The target is DNA polymerase III subunit chi from Piscirickettsiaceae, possibly a single domain of it: MNTNAMPSDTPDVLFYVLNSSDLASRQHFVCKLVQKIWQQNRHCDICCHHPAELTALDEAIWLFKPEAFIPHAIAQNPPAPIQLWFDQVDRPCHDILVNLHPDFQTYFQSYQRTIEVLDQSPELIQRGRDRWRRYQSLGFDPVLHKIP

The starting binder is a nanobody, numbered sequentially along its chain: EVQLVESGGGLVQPGGSLRLSCAASGFPFDDFTMSWVRQAPGKGLEWIGRISPFGFTDYNPSLKSLVTISRDNSKNTLYLQMNSLRAEDTATYYCARRRPVLLLTPPGWGLVAYWGQGTTVTVSS

The two are predicted to dock like this:
């Protein structure tokens, strides 16, 4: 097989596309993702752009199902298993990146898995298409998961 | 079960054109990136290109000017248009899909692609 032309599937890139269009629904889905990541003994960096969104997500994770108890922190050192970051990740965990930032994160290649969480708002539809094309141009093979 | 059935192959003269089809069933076709690969007699597999769920295409640079990949999600069908065919394009052509990658699977789990039995294209005078 001539593999030089084939797209890379490691590190992998996953697109979760929600059927909703509001921030609260998107953040709730991120809580579900983070719970699954923690349950699998994996680590995660979550990159956000807006301070209010970061604070809301931090609280949402804290309150997500009282019995869940998901260890997380904002930019803590030594790191929590789930780390929230404002604008950029200074100390990557190198495991899972959840990109909630409007910018493409060029350092995603240092992670085993990158996750884009998108919805039906016009801004995120366009962002999703642009990001998919960008990952493809870099030789990766993104995977689509539509969430009902 | 996942099924991919290629068709449209046959004998064609040099310089000719041919459109191959791939009928897909057993999975939500419109959610998957689909690929075409080919294997010439006595040679290894050669990746031709892919098309994303959103219609974005990407091609093997050596074949980019000769091929166009398209899809019809309403018919669960993938297409490969080939133009200006040459004897070296004689091959068995396969459509392919990667394995799904889920949040709970480890990285790298999706390496094995599904593909069909292929359709043979012979370019000869």
């Amino acid at each position: 097989m001539n593999t030089n032309a084939m797209p890379s599937d490691t590190p992998d890139v996953l697109f979760y596309v929600l059927n909703s269009s509001d921030l609260a629904s998107r953040q709730h889905f991120v809580c579900k993702l983070v719970q699954k990541i923690w349950q699998q003994n994996r680590h995660c960096d979550i990159c956000c752009h807006h301070p209010a969104e970061l604070t809301a997500l931090d609280e949402a994770i804290w309150l997500f199902k009282p019995e869940a108890f998901i260890p997380h922190a904002i930019a803590q050192n030594p790191p929590a298993p789930i780390q929230l970051w404002f604008d950029q990740v200074d100390r990557p965990c190198h495991d899972i990146l959840v990109n909630l930032h409007p910018d493409f994160q060029t350092y995603f290649q240092s992670y085993q898995r990158t996750i884009e969480v998108l919805d039906q708002s016009p801004e995120l539809i366009q962002r999703g298409r642009d990001r998919w094309r960008r990952y493809q141009s870099l030789g990766f093979d993104p995977v689509l998961h539509k969430i009902p | 079960e996942v099924q991919l059935v290629e068709s449209g192959g046959g004998l064609v003269q040099p310089g000719g054109s041919l459109r191959l089809s791939c009928a897909a069933s057993g999975f939500p076709f419109d959610d998957f990136t689909m690929s075409w690969v080919r294997q010439a007699p006595g040679k290894g597999l050669e990746w031709i290109g892919r098309i994303s769920p959103f219609g974005f295409t990407d091609y093997n640079p050596s074949l980019k000017s000769l091929v166009t990949i398209s899809r019809d999600n309403s018919k669960n069908t993938l297409y490969l248009q080939m133009n200006s065919l040459r004897a070296e394009d004689t091959a068995t052509y396969y459509c392919a899909r990667r394995r799904p990658v889920l949040l709970l699977t480890p990285p790298g789990w999706g390496l094995v692609a599904y593909w069909g039995q292929g359709t043979t294209v012979t370019v000869s005078s």

Every structure and binding outcome described here is computed, not measured.

Is the binder's L102->D variant a gain, a loss or neutral for binding?

Result: A predicted gain, and this becomes the best design so far. Position 102, in CDR3, hydrogen bonds to target R113 through the backbone with either side chain. Next door, binder L103 adds a backbone hydrogen bond to target Y16 and packing against target I37, while binder V101, L104 and L111 lose packing on target V143, Q40 and D9, respectively. Aspartate may help indirectly, by letting the loop seat L103 better.

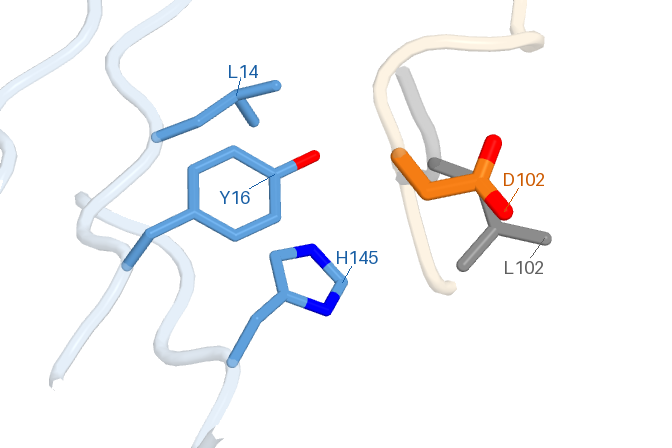
L102->D, with the old side chain in gray, the new one in orange and target L14, Y16 and H145 in blue. Here and below, any dashes link polar atoms that lie close in one sampled model; some don't hold up in repeat predictions, and the text doesn't count them.

How would you characterise the impact of L103->Q on the bound state?

Result: The bound state is predicted to be strongly destabilised. This CDR3 leucine lies against L33, K36 and I37 on a target helix. With glutamine, the binder cannot be placed reliably on the target. A likely reason is that a polar amide gives up water poorly in so hydrophobic a patch.

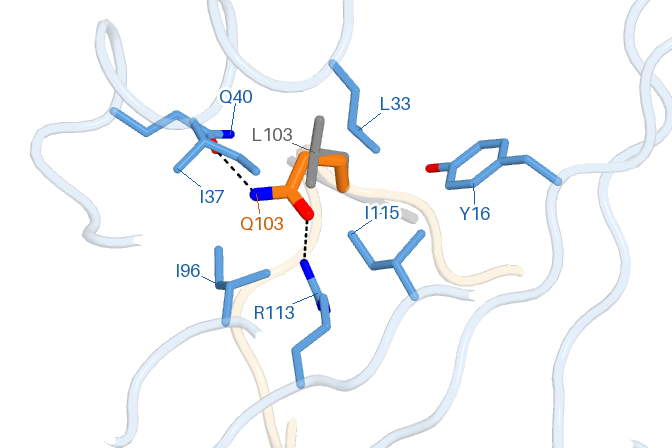
L103->Q, with target residues including Y16, L33, I37 and R113.

Claim: the L103->F variant and the best design so far bind the target about equally. True or false?

Result: False; the variant is predicted to bind worse. Phenylalanine keeps the backbone hydrogen bonds to target Y16 and R113 and the packing on the helix, and it also reaches target I115. An extra contact need not mean a better fit. Taken with the glutamine result, this suggests that the site prefers leucine's size and shape as well as its hydrophobicity.

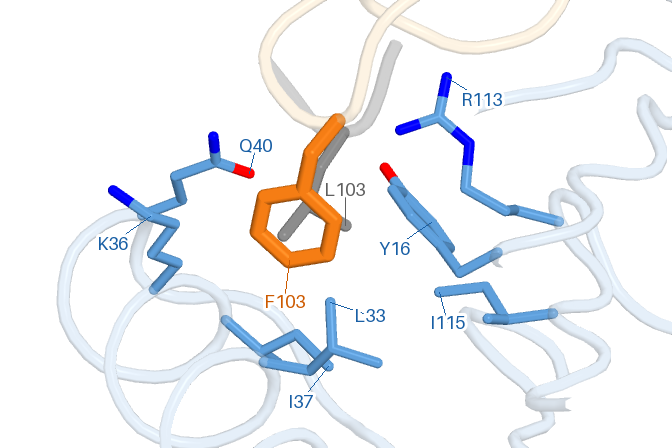
L103->F, with target residues including L33, K36, I37 and I115.

Can you tell whether binding gets worse or better with F54->S?

Result: Much worse, according to the prediction. F54, in CDR2, rests against target W132, and the serine variant has no dependable binding pose. A small polar side chain probably cannot replace the broad contact between two aromatic residues.

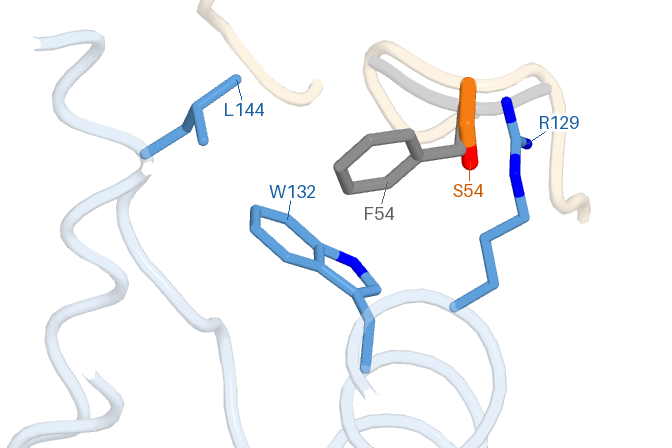
F54->S laid onto the earlier design's pose, with target R129, W132 and L144.

Could D58->A cost the binder some of its grip on the target?

Result: Yes, the predicted grip loosens sharply. D58, in CDR2, sits against target Q136, and with alanine no trustworthy complex emerges. That contact alone hardly explains so large a loss. The aspartate might also help organise the binder's own surface.

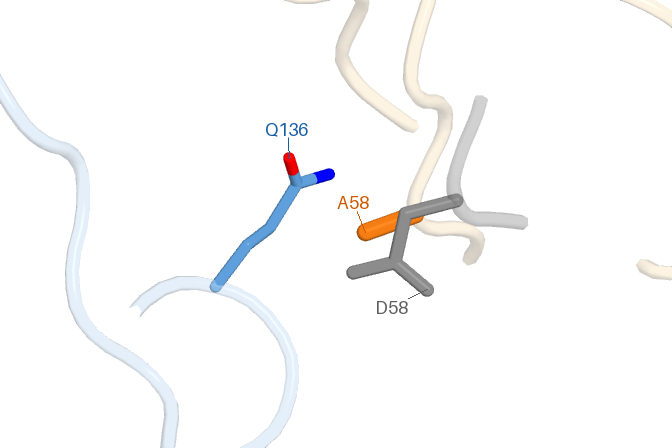
D58->A, with target Q136.

Does the L104->R variant lose affinity for the target?

Result: No, predicted affinity is roughly preserved. At this CDR3 position, leucine and arginine both only graze target Q40, which may be why a long, charged side chain is tolerated. The mutation is not carried forward.

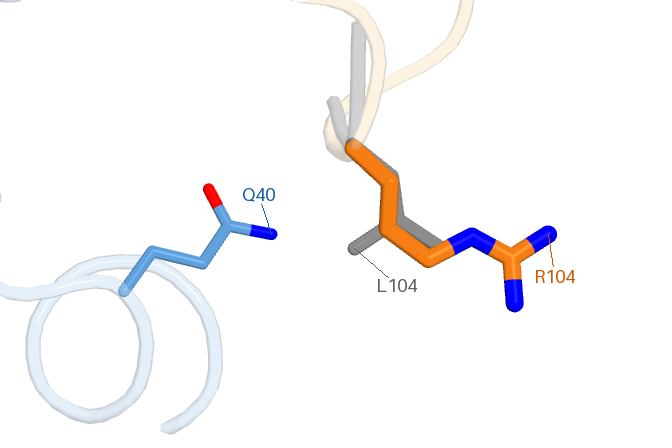
L104->R, with target Q40.

Would you label L111->G a gain, a loss or neutral for binding?

Result: Neutral in the prediction. In the best design so far, L111 of CDR3 just brushes target M6, and glycine makes no consistent contact with the target. There seems to be little to lose by removing the side chain, but nothing is gained either, so leucine stays.

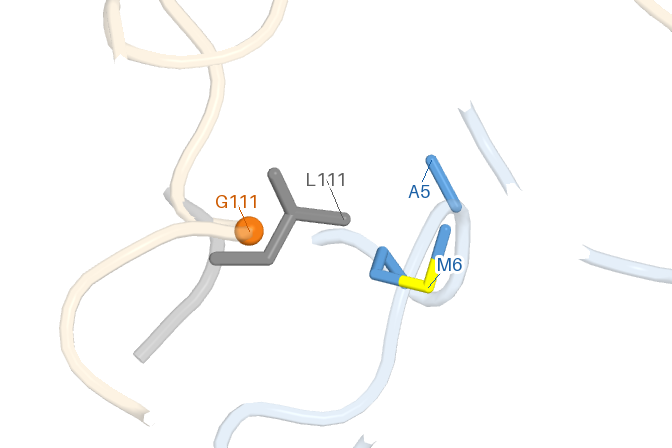
L111->G, with target A5 and M6.

What does P53->A do to the bound state?

Result: The modelled bound state is greatly destabilised. P53, in CDR2, nestles against target W132 and L144, whereas the alanine variant finds no convincing pose. Proline supplies a nonpolar ring and restricts the backbone, so the mutation may both remove packing and relax the loop that presents binder F54.

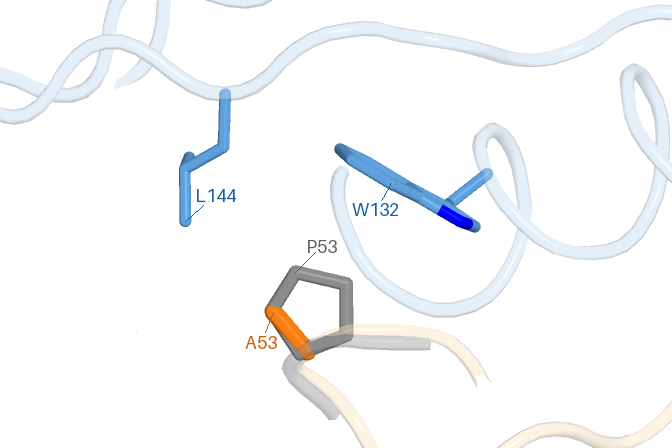
P53->A, with target W132 and L144.

True or false: the G108->D variant binds about as well as the best design so far?

Result: False; it is expected to bind worse. G108, in CDR3, has only a glancing contact with target D9, and aspartate has an equally faint one with target T10. Binder L104 gains packing on target Q40, while binder P107 loses it on target R42. An acid may be unwelcome near the negative charge of target D9, or the loop may need glycine's flexibility.

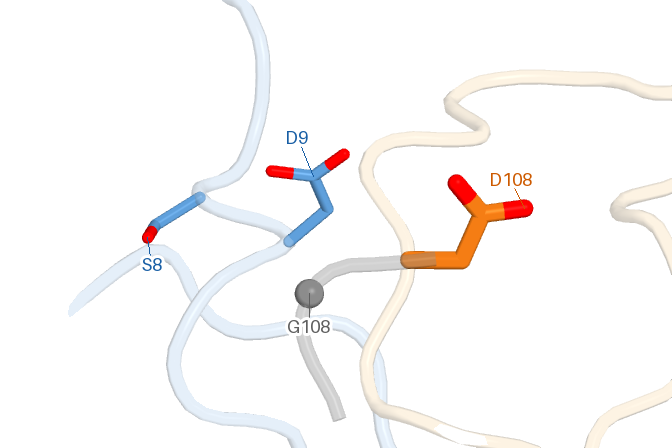
G108->D, with target S8 and D9.

Does binding get better or worse with T105->Q?

Result: Most likely neither, going by the prediction. Both residues at this CDR3 position hydrogen bond to target R113 through the backbone, which plausibly makes the side chain less important. Binder L45, F54 and V101 pick up packing on target M1, R129 and V143, respectively, while binder V101 and P107 lose it on target L14 and R42. These shifts bring no clear benefit, and threonine stays.

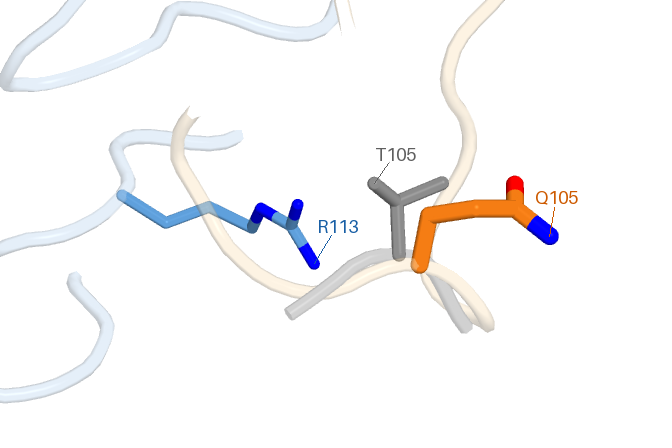
T105->Q, with target R113.

Might V112->L loosen the binder's grip on the target?

Result: No, the predicted grip tightens. Valine at this CDR3 position has no lasting contact with the target, but leucine packs against target M6. Its extra length apparently brings a hydrophobic surface within reach of the methionine. The best design so far now carries L102->D and V112->L.

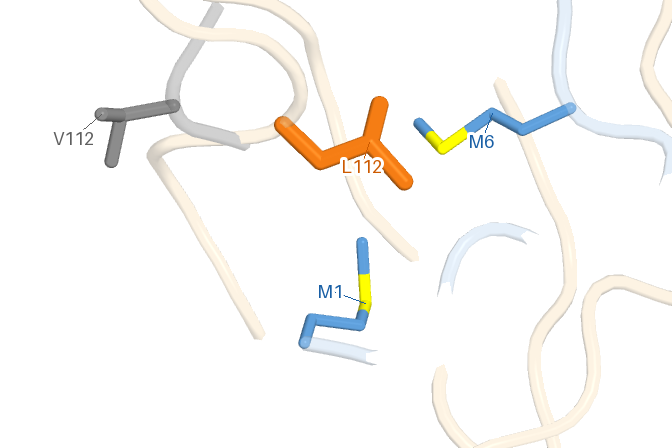
V112->L, with target M1 and M6.

Is affinity for the target lost in the S52->V variant?

Result: Yes, much of the predicted affinity is lost. S52, in CDR2, lies against target W132, and valine leaves the binder without a reliable placement. Although a hydrophobic residue might seem a natural partner for tryptophan, the branched side chain may crowd this spot, or the loop may depend on serine's hydroxyl.

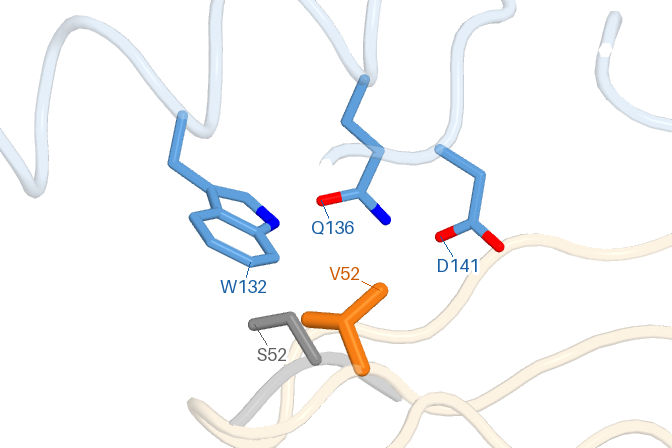
S52->V, with target W132, Q136 and D141.

Gain, loss or neutral: which describes binding for W109->R?

Result: A computed gain. Tryptophan and arginine at this CDR3 position both merely skim target D9, and binder P107 loses its packing on target R42 and Q112, so the contacts do not explain the improvement. A positive charge may suit the acidic surroundings of target D9, though no salt bridge from R109 appears. The mutation joins L102->D and V112->L in the best design so far.

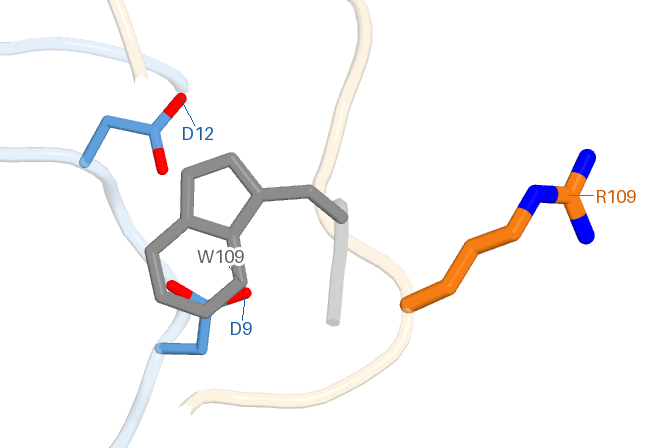
W109->R, with target D9 and D12.

With L112 and R109 now in the binder, how would you characterise the impact of L111->G on the bound state?

Result: Its predicted stability is essentially unaltered. By now L111 packs against target M6, P7, D9 and D141, and glycine trades all this for a backbone hydrogen bond to target D9. Binder P107 regains its packing on target R42 and Q112, while binder V101 loses its own on target L14. These changes may offset one another, or the leucine may contribute less than its contacts suggest. Leucine is again retained.

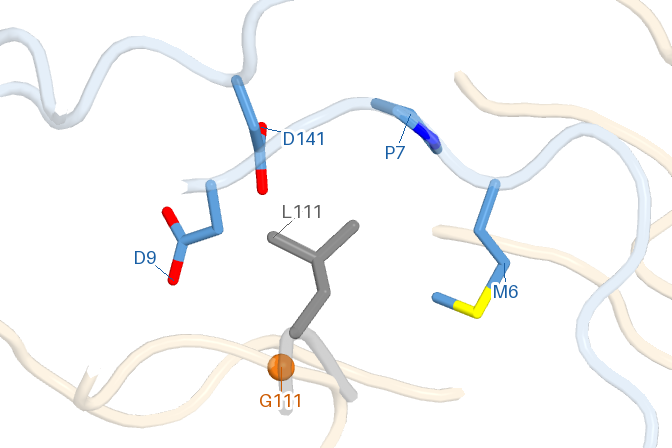
L111->G, with target M6, P7, D9 and D141.

Claim: R50->Y leaves binding about equal to that of the best design so far. True or false?

Result: False; predicted binding is far worse. R50, in CDR2, forms a salt bridge with target D141 and hydrogen bonds to the backbone of target Q136 and F140. Tyrosine keeps only the packing on target P7 and Q136. Binder T33 gains a hydrogen bond and packing with target D141, but binder L111 loses packing on target P7 and D141, as does binder V101 on target L14. The loss most plausibly arises because a neutral ring cannot replace arginine's charge and hydrogen bond donors.

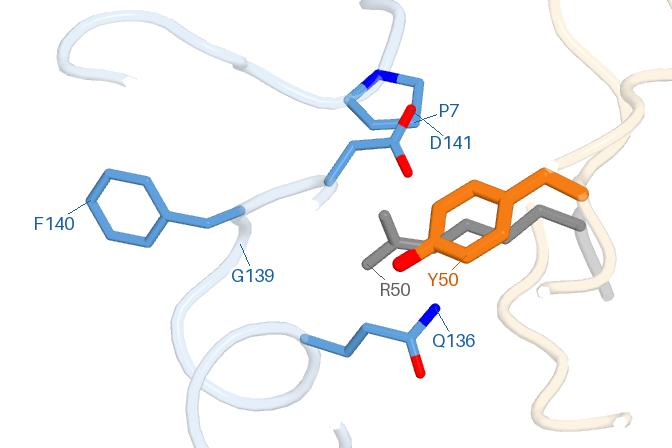
R50->Y, with target P7, Q136, G139, F140 and D141.

Would you expect worse or better binding with F54->V?

Result: Far worse, as modelled. In the best design so far, F54 packs against target W132 and L144. Valine loses both contacts and has only a marginal one with target R129. Since serine also fares badly here, the position seems to need the reach and flat face of a ring, and hydrophobicity alone is not enough.

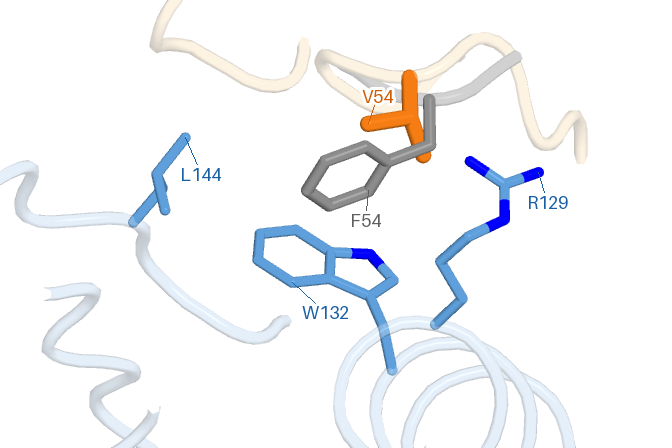
F54->V, with target R129, W132 and L144.

The best design overall carries L102->D, W109->R and V112->L. It is predicted to bind far better than the start, with moderate confidence in its modelled interface.

Its sequence is: EVQLVESGGGLVQPGGSLRLSCAASGFPFDDFTMSWVRQAPGKGLEWIGRISPFGFTDYNPSLKSLVTISRDNSKNTLYLQMNSLRAEDTATYYCARRRPVDLLTPPGRGLLAYWGQGTTVTVSS

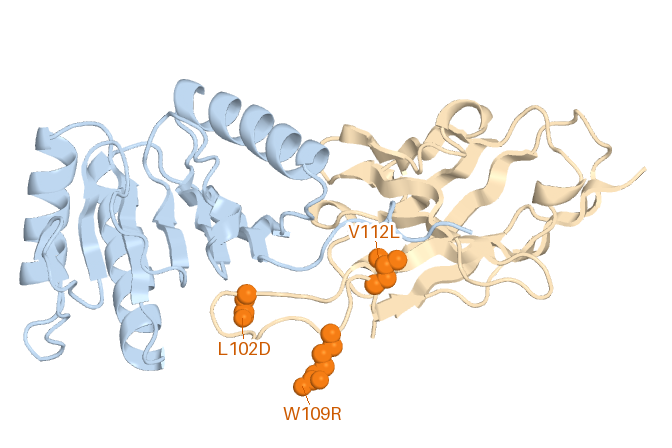
The whole final complex, with the target in pale blue, the binder in pale orange and the side chains that differ from the start as orange spheres.

The predictions favor a binder that holds this target with both CDR2 and CDR3. In CDR2, they favor a small serine at 52, proline at 53 and a large aromatic residue at 54, all gathered around target W132, which the untested binder F56 also contacts. They also favor arginine at 50, to pair with target D141 and the nearby backbone, and aspartate at 58, beside target Q136.

In CDR3, the modelled interface rests on backbone hydrogen bonds from binder positions 101, 102, 103 and 105 to the target strands bearing Y16, R113 and H145, while the untested binder R98 and R99 form salt bridges with target D9. The preferred side chains are aspartate at 102, leucine at 103 against the target helix, arginine at 109 near target D9, and leucine at 112 to reach target M6. Binder positions 104, 105 and 111 tolerate the mutations tried.

In the binder, the predictions argue against shrinking the side chains at 53, 54 or 58, placing a branched residue at 52, removing the charge at 50, making 103 polar or bulkier, and replacing the glycine at 108 with an acid.